Side-chain preferences of a nanobody against a DUF1857 family protein

The site on this DUF1857 family protein from Sutterellaceae posed a mixed chemical problem: a binder had to cover hydrophobic side chains on a helix and neighboring loops while accommodating the charged residues among them. All structures and binding outcomes described here were computed, and none was measured.

Target sequence: MIKVHEHSIEVTNQNDTLFNLLTVPNLLRHLEHYAKHPHEYFEPLENSEVTEMFEDGRQVFYRVLHFGSMDVKDKVTFINDLTMVIDIERTEDYPGSRLTIKIETFEANQTIRLHFIYEEDSTVAPKEDIFLSLRRKAYEQKDKDMVERIRQRADHLPALS

Starting nanobody (VHH): EVQLVESGGRLVRTGGSLRLSCAASGFTPSIVAMGWFRQAPGKEREVVAAILLRGGSTWHADFVKGRFTISRDNAKNTVYLQMNSLKPEDTAVYYCAAASDVFSLQTRKYSYWGQGTQVTVSS

Structure prediction before any mutation:
Amino acid sequence: MIKVHEHSIEVTNQNDTLFNLLTVPNLLRHLEHYAKHPHEYFEPLENSEVTEMFEDGRQVFYRVLHFGSMDVKDKVTFINDLTMVIDIERTEDYPGSRLTIKIETFEANQTIRLHFIYEEDSTVAPKEDIFLSLRRKAYEQKDKDMVERIRQRADHLPALS
Amino acid sequence: EVQLVESGGRLVRTGGSLRLSCAASGFTPSIVAMGWFRQAPGKEREVVAAILLRGGSTWHADFVKGRFTISRDNAKNTVYLQMNSLKPEDTAVYYCAAASDVFSLQTRKYSYWGQGTQVTVSS
Repeated sequence: MIKVHEHSIEVTNQNDTLFNLLTVPNLLRHLEHYAKHPHEYFEPLENSEVTEMFEDGRQVFYRVLHFGSMDVKDKVTFINDLTMVIDIERTEDYPGSRLTIKIETFEANQTIRLHFIYEEDSTVAPKEDIFLSLRRKAYEQKDKDMVERIRQRADHLPALS
Repeated sequence: EVQLVESGGRLVRTGGSLRLSCAASGFTPSIVAMGWFRQAPGKEREVVAAILLRGGSTWHADFVKGRFTISRDNAKNTVYLQMNSLKPEDTAVYYCAAASDVFSLQTRKYSYWGQGTQVTVSS
């Protein structure tokens, strides 16, 4: 796999009204909810089927995402309390890919951000991948929308059991 | 089901301008991107421009940069192609296409297609 993009989005800092609601543990709980209920975070997704499992002591979700014209199968693994990995299964029609989401903290203003790393199996020469810049922008916008949804739900998400 | 309806194709003179429009109608599932493709007689279909419906980022093929501009109506799933400084080699059937997921952008395989609108540029 080749890294095709990475970016970060600030979730909160000490001057934010949501600061006390968007703690690192609570942000992890929001990510777990996102894994279980991706339809609530990504409008193009029509529906999803999610099976929770434990593998090698890690929480794992096997998902089928329905986008109308196509289905996507992936596996979400919570590597630790700060990192989740989404492995997208390749098909004849598209290459496999990986999204890694990391919770990061910074002393400056007690900032908490999410860092996103996108990796793709290479199937075309880089010069032939004319939509790569557009895909990078689509990734950024999708992730901004997810963070906005987490912020909208900051005081609503119950403790995950 | 999703229908893409193109309009605005016609005969214009070299150096002229033309605006194409494309609207998604019927039941429209969430669409992440829309684009314009063209196919001249005896040629392969080629991508002209694309736009993300969230955030509005655009892409244009090198052969149209500075002459064609893709844009969208903020209120609905409608995109436009403003075509300026038209040349005879721009003569083609122009197709609107839509992608329902980011994976369509990886494969250049758009999910929905219109019927096309003819653009003819006379010398």

Numbering is sequential along each chain rather than by an antibody scheme, and residues belong to the binder unless labeled as the target's. Each round was compared with the parent sequence, the best design up to that point.

Round 1. With S30P in CDR1 and K109T in CDR3, predicted binding was far weaker. S30 had only grazed target P44, whereas K109 had formed a salt bridge with target D93. The variant could not be placed reliably. Losing the charge pair or constraining the loop with proline may have been responsible, and neither swap was kept.

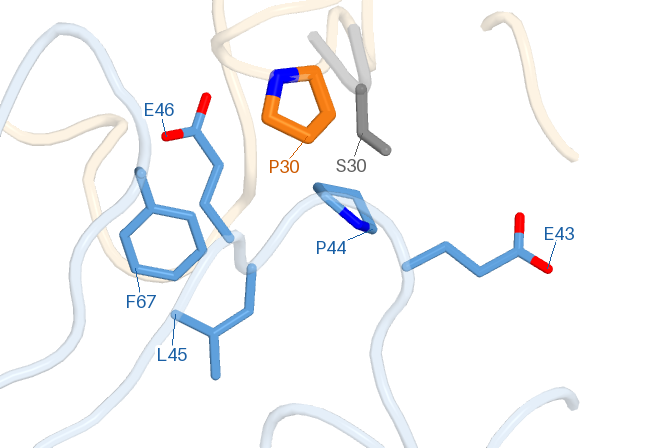
S30P, overlaid on the earlier pose near target P44 and E46, with the old side chain gray, the new one orange and target residues blue. Each close-up shows one of several predicted models, with close polar atoms joined by dashes; only those that persist from model to model count as bonds in the text.

Round 2. P29S in CDR1 and F103L in CDR3 were together predicted to be beneficial. P29 had brushed target E46, while S29 rested against target E43. L103 kept the phenylalanine's contacts with target V72, I88 and Y94 and added target M70, suggesting that leucine suited this hydrophobic patch. S100 lost its hydrogen bond to target S69. Both swaps were carried forward, their separate contributions unresolved.

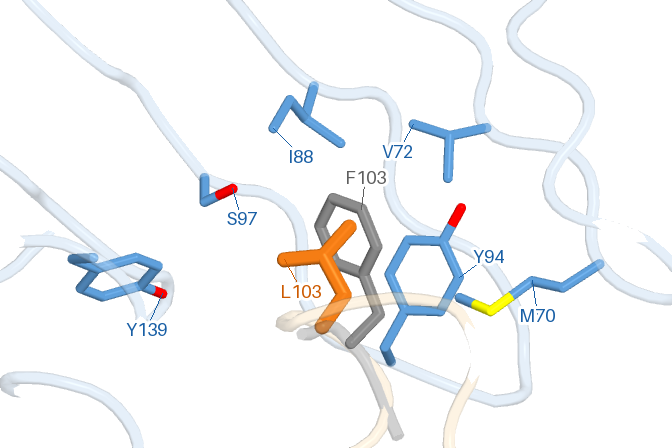
F103L among target M70, V72, I88 and Y94.

Round 3. The CDR1 swap A33V was computed to be favorable and entered the parent sequence. Neither residue touched the target steadily, so the larger side chain probably acted indirectly, perhaps by supporting nearby loops. Elsewhere, gains included A50 against target F131, and losses included L103 against target I88.

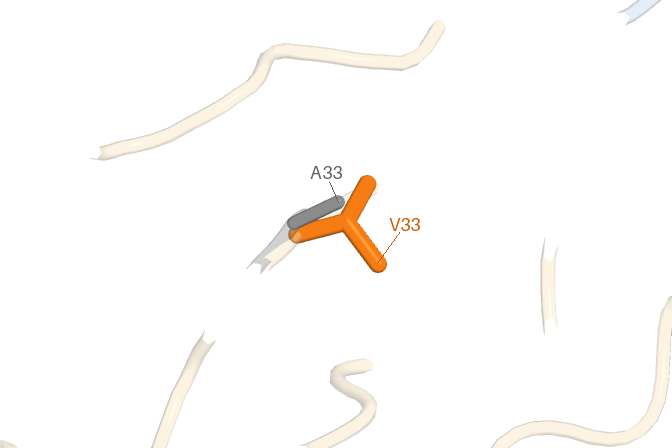
A33V, with no target residue near enough to be drawn.

Round 4. Predicted binding was essentially unchanged by S30G in CDR1 with R108K in CDR3. Position 30 still skimmed target P44. Lysine preserved arginine's packing against target I130 and F131 but not its hydrogen bond to the backbone of target E128, which therefore seemed dispensable. The parent sequence was retained.

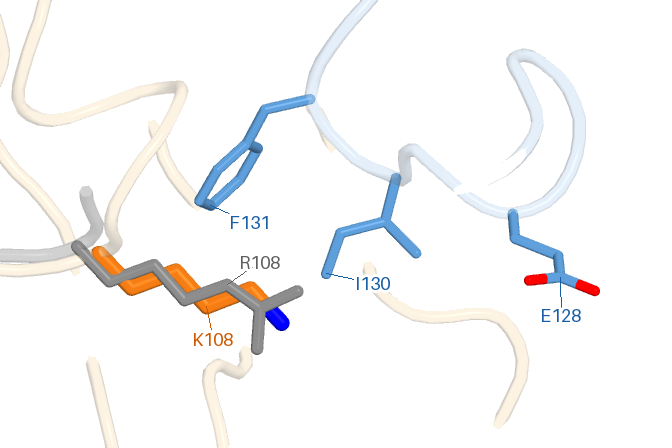
R108K beside target E128, I130 and F131.

Round 5. The CDR3 swaps S100L and L103I were predicted to be strongly deleterious and were discarded. L100 exchanged a hydrogen bond to the backbone of target F67 for glancing contacts. I103 added target V72 and I88 to its partners, but F27, A50 and V102 each lost packing, hinting that the interface had become less well seated.

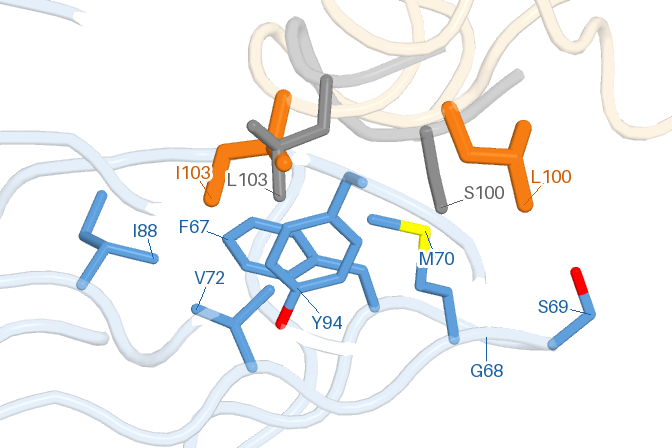
S100L and L103I near target F67, M70, I88 and Y94.

Round 6. S111A in CDR3 was predicted to be neutral and was not adopted. Removing the hydroxyl reduced a hydrogen bond with target S69 to a faint touch. That bond apparently contributed little, perhaps because water could replace it.

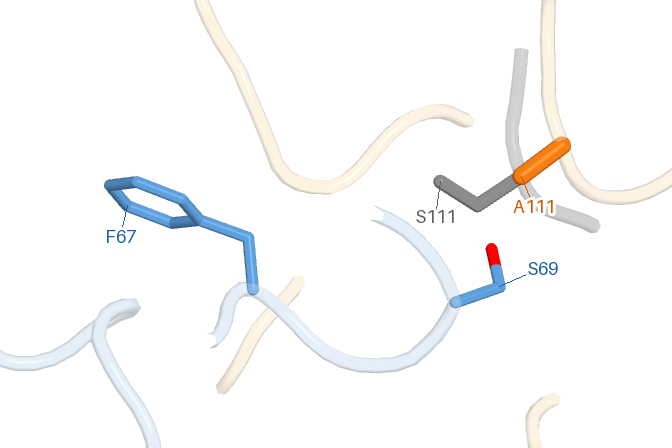
S111A next to target F67 and S69.

Round 7. After L52F in CDR2, predicted binding was much weaker, and the parent sequence stood. Leucine had lain against L134, K137 and A138 of the target helix, whereas the variant had no dependable pose. A rigid aromatic ring was probably too bulky for this space.

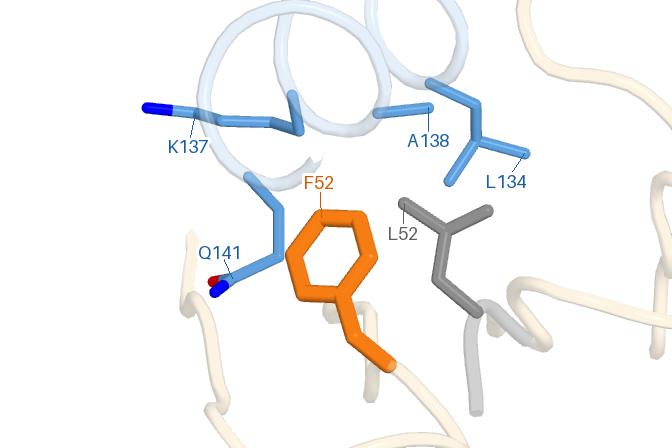
L52F with target L134, K137 and A138.

Round 8. G55Y, also in CDR2, was computed to be highly unfavorable and was dropped. Glycine had scarcely reached target Q141, and with tyrosine no credible arrangement emerged. The loop may have needed glycine's small size or backbone freedom.

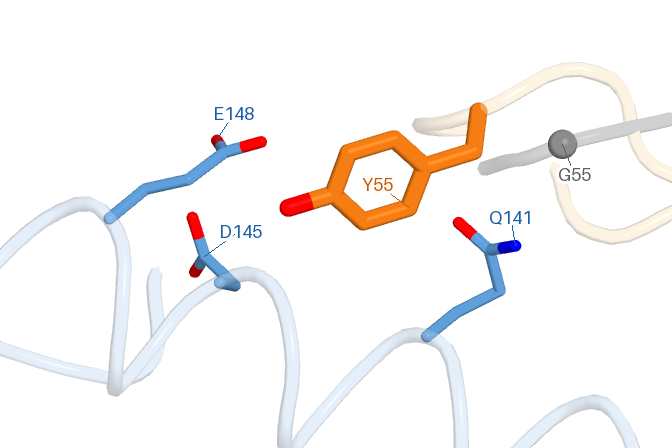
G55Y near target Q141, D145 and E148.

Round 9. Combining L52Y in CDR2 with D101V in CDR3 made predicted binding far weaker. The binder shifted: position 52 left target L134, K137 and A138 for target Q141, and position 101 moved from target F67 to target A138. This was consistent with poor tolerance of a ring at 52, although D101V may have contributed. Neither swap was kept.

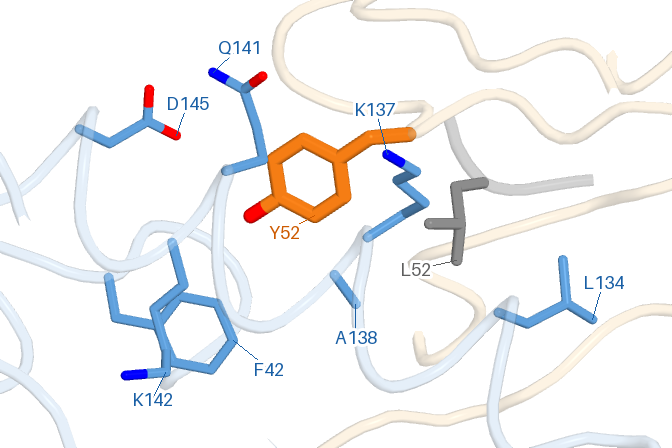
L52Y alongside target L134, K137, A138 and Q141.

Round 10. With F27H in CDR1 and S100Y in CDR3, predicted binding was stronger, and both joined the parent sequence. H27 hydrogen-bonded to target E46, plausibly suiting that carboxylate better than the phenylalanine that had leaned on it. Y100 replaced serine's bond to the backbone of target F67 with one to that of target S69, and covered target F67, G68 and M70. S30 also gained hydrogen bonds to target E46 and the target P44 backbone, while V102 and L105 lost some helix contacts. Neither swap could be credited alone.

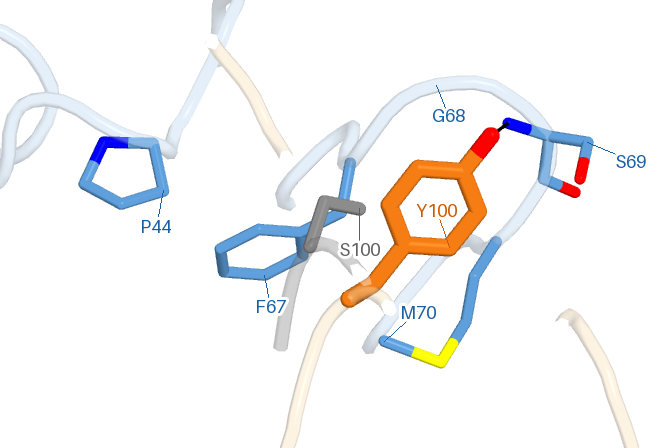
S100Y against target F67, G68, S69 and M70.

Round 11. V33M in CDR1 and L52E in CDR2 were predicted to be severely deleterious and were rejected. V33 had lightly touched target L134 and L52 had packed along the helix, but the variant's placement was uncertain. Burying a carboxylate at 52 or crowding position 33 could explain the loss.

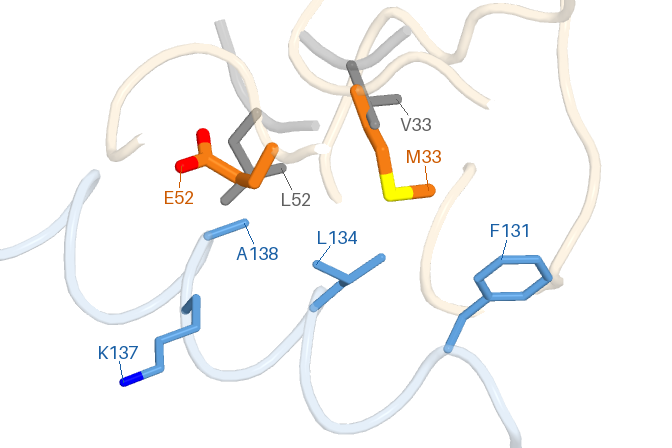
V33M and L52E near target F131, L134, K137 and A138.

Round 12. W59V in CDR2 with Y100V in CDR3 left predicted binding about the same, so the parent sequence remained. Tryptophan had covered target I130, F131 and L134, while V59 reached only the last. V100 retained only target F67. Both positions lost hydrogen bonds to the target backbone, and although V47 gained contact with target I130, the contacts did not explain the tolerance.

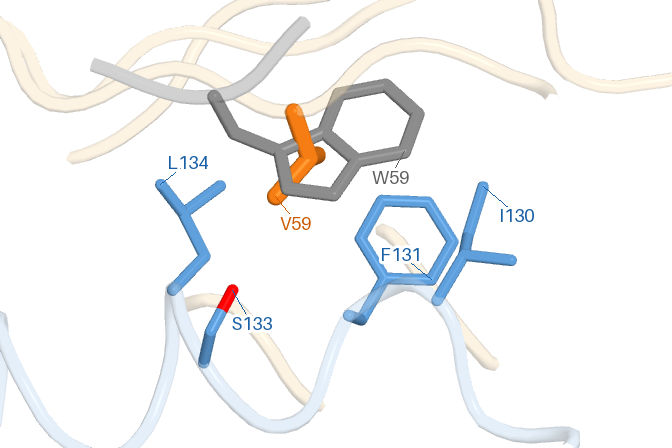
W59V beside target I130, F131 and L134.

Round 13. The CDR2 pair A50V and W59Y was predicted to be neutral and was not carried forward. V50 kept target F131 and added target L134, whereas Y59 retained only packing against target I130. The gain at one position may have offset the loss at the other.

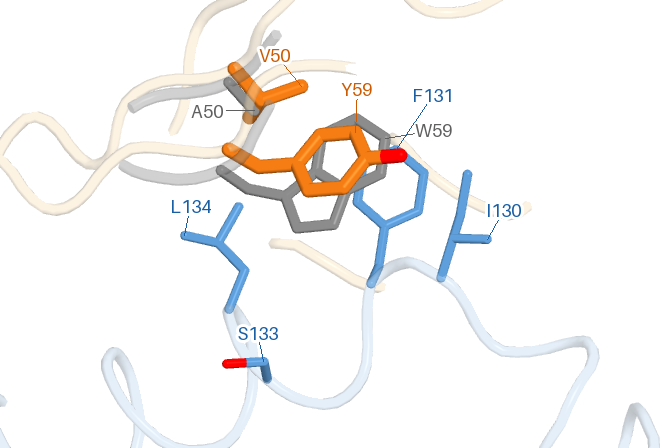
A50V and W59Y with target I130, F131 and L134.

Round 14. G55N in CDR2 with L105Y in CDR3 was computed to be very unfavorable and was set aside. N55 hydrogen-bonded to target Q141, but the binder moved, and both position 105 and V102 lost their hold on target F131. Hydrogen bonds from S104 to target Y94 and Q106 to target D129 also disappeared. Either enlarged side chain could have caused the displacement.

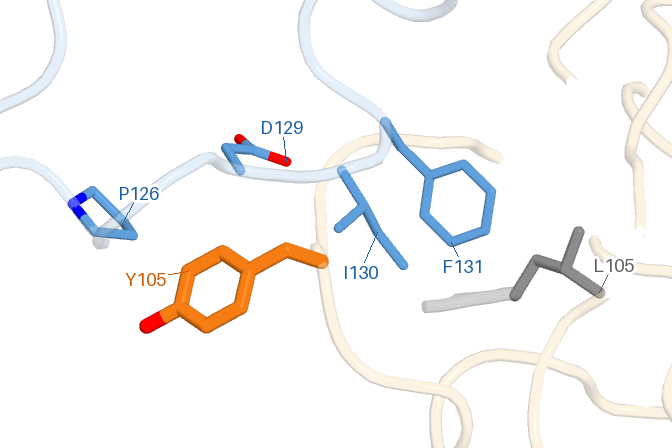
L105Y near target D129, I130 and F131, with the old binder overlaid on the new pose.

Round 15. Predicted binding was weaker with H27E in CDR1 and S57Q in CDR2, and neither was kept. Q57 lay against target K137 as serine had, but E27 lost the hydrogen bond to target E46 and merely brushed target G68. Repulsion between the glutamates was a plausible cause, though the swaps were not separated.

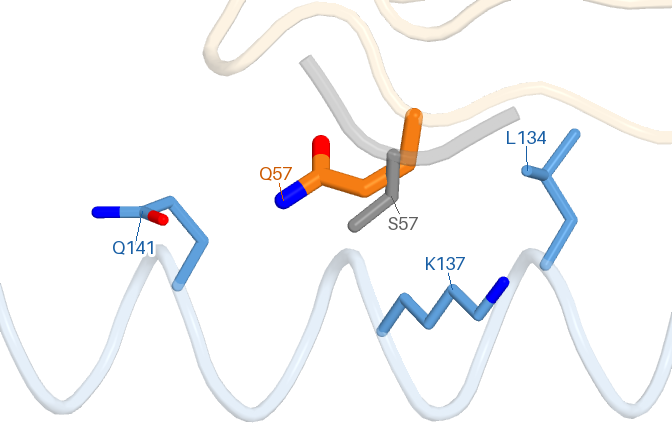
S57Q near target L134, K137 and Q141.

The best design came from round 10 and carried F27H, P29S, A33V, S100Y and F103L. Its predicted binding was far stronger than that of the start, and its interface was modelled with confidence.

Final sequence: EVQLVESGGRLVRTGGSLRLSCAASGHTSSIVVMGWFRQAPGKEREVVAAILLRGGSTWHADFVKGRFTISRDNAKNTVYLQMNSLKPEDTAVYYCAAAYDVLSLQTRKYSYWGQGTQVTVSS

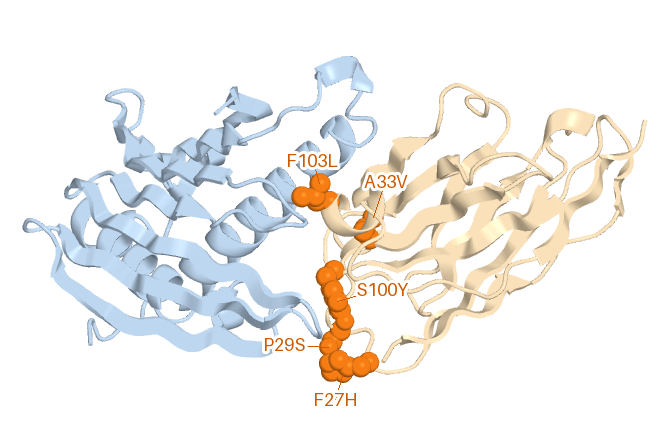
The final complex, with the target pale blue, the binder pale orange and side chains that differ from the start as orange spheres.

Overall, the predictions favored a hydrophobic center with matched polar edges. Aliphatic L52 lay on the target helix, V102 and L105 covered target F131, and L103 met target Y94, with valine preferred to alanine at 33. At the edges, R54 and K109 supplied positive charges for target D145 and D93, while H27 and S30 offered hydrogen bonds to target E46. Tyrosine at 100 was favored together with H27, although valine was tolerated there alongside V59, and positions 50, 108 and 111 also allowed modest changes. The clearest features to avoid were aromatic rings at 52 and 55. Paired swaps argued more tentatively against acids at 27 or 52, tyrosine at 105 and loss of the positive charge at 109.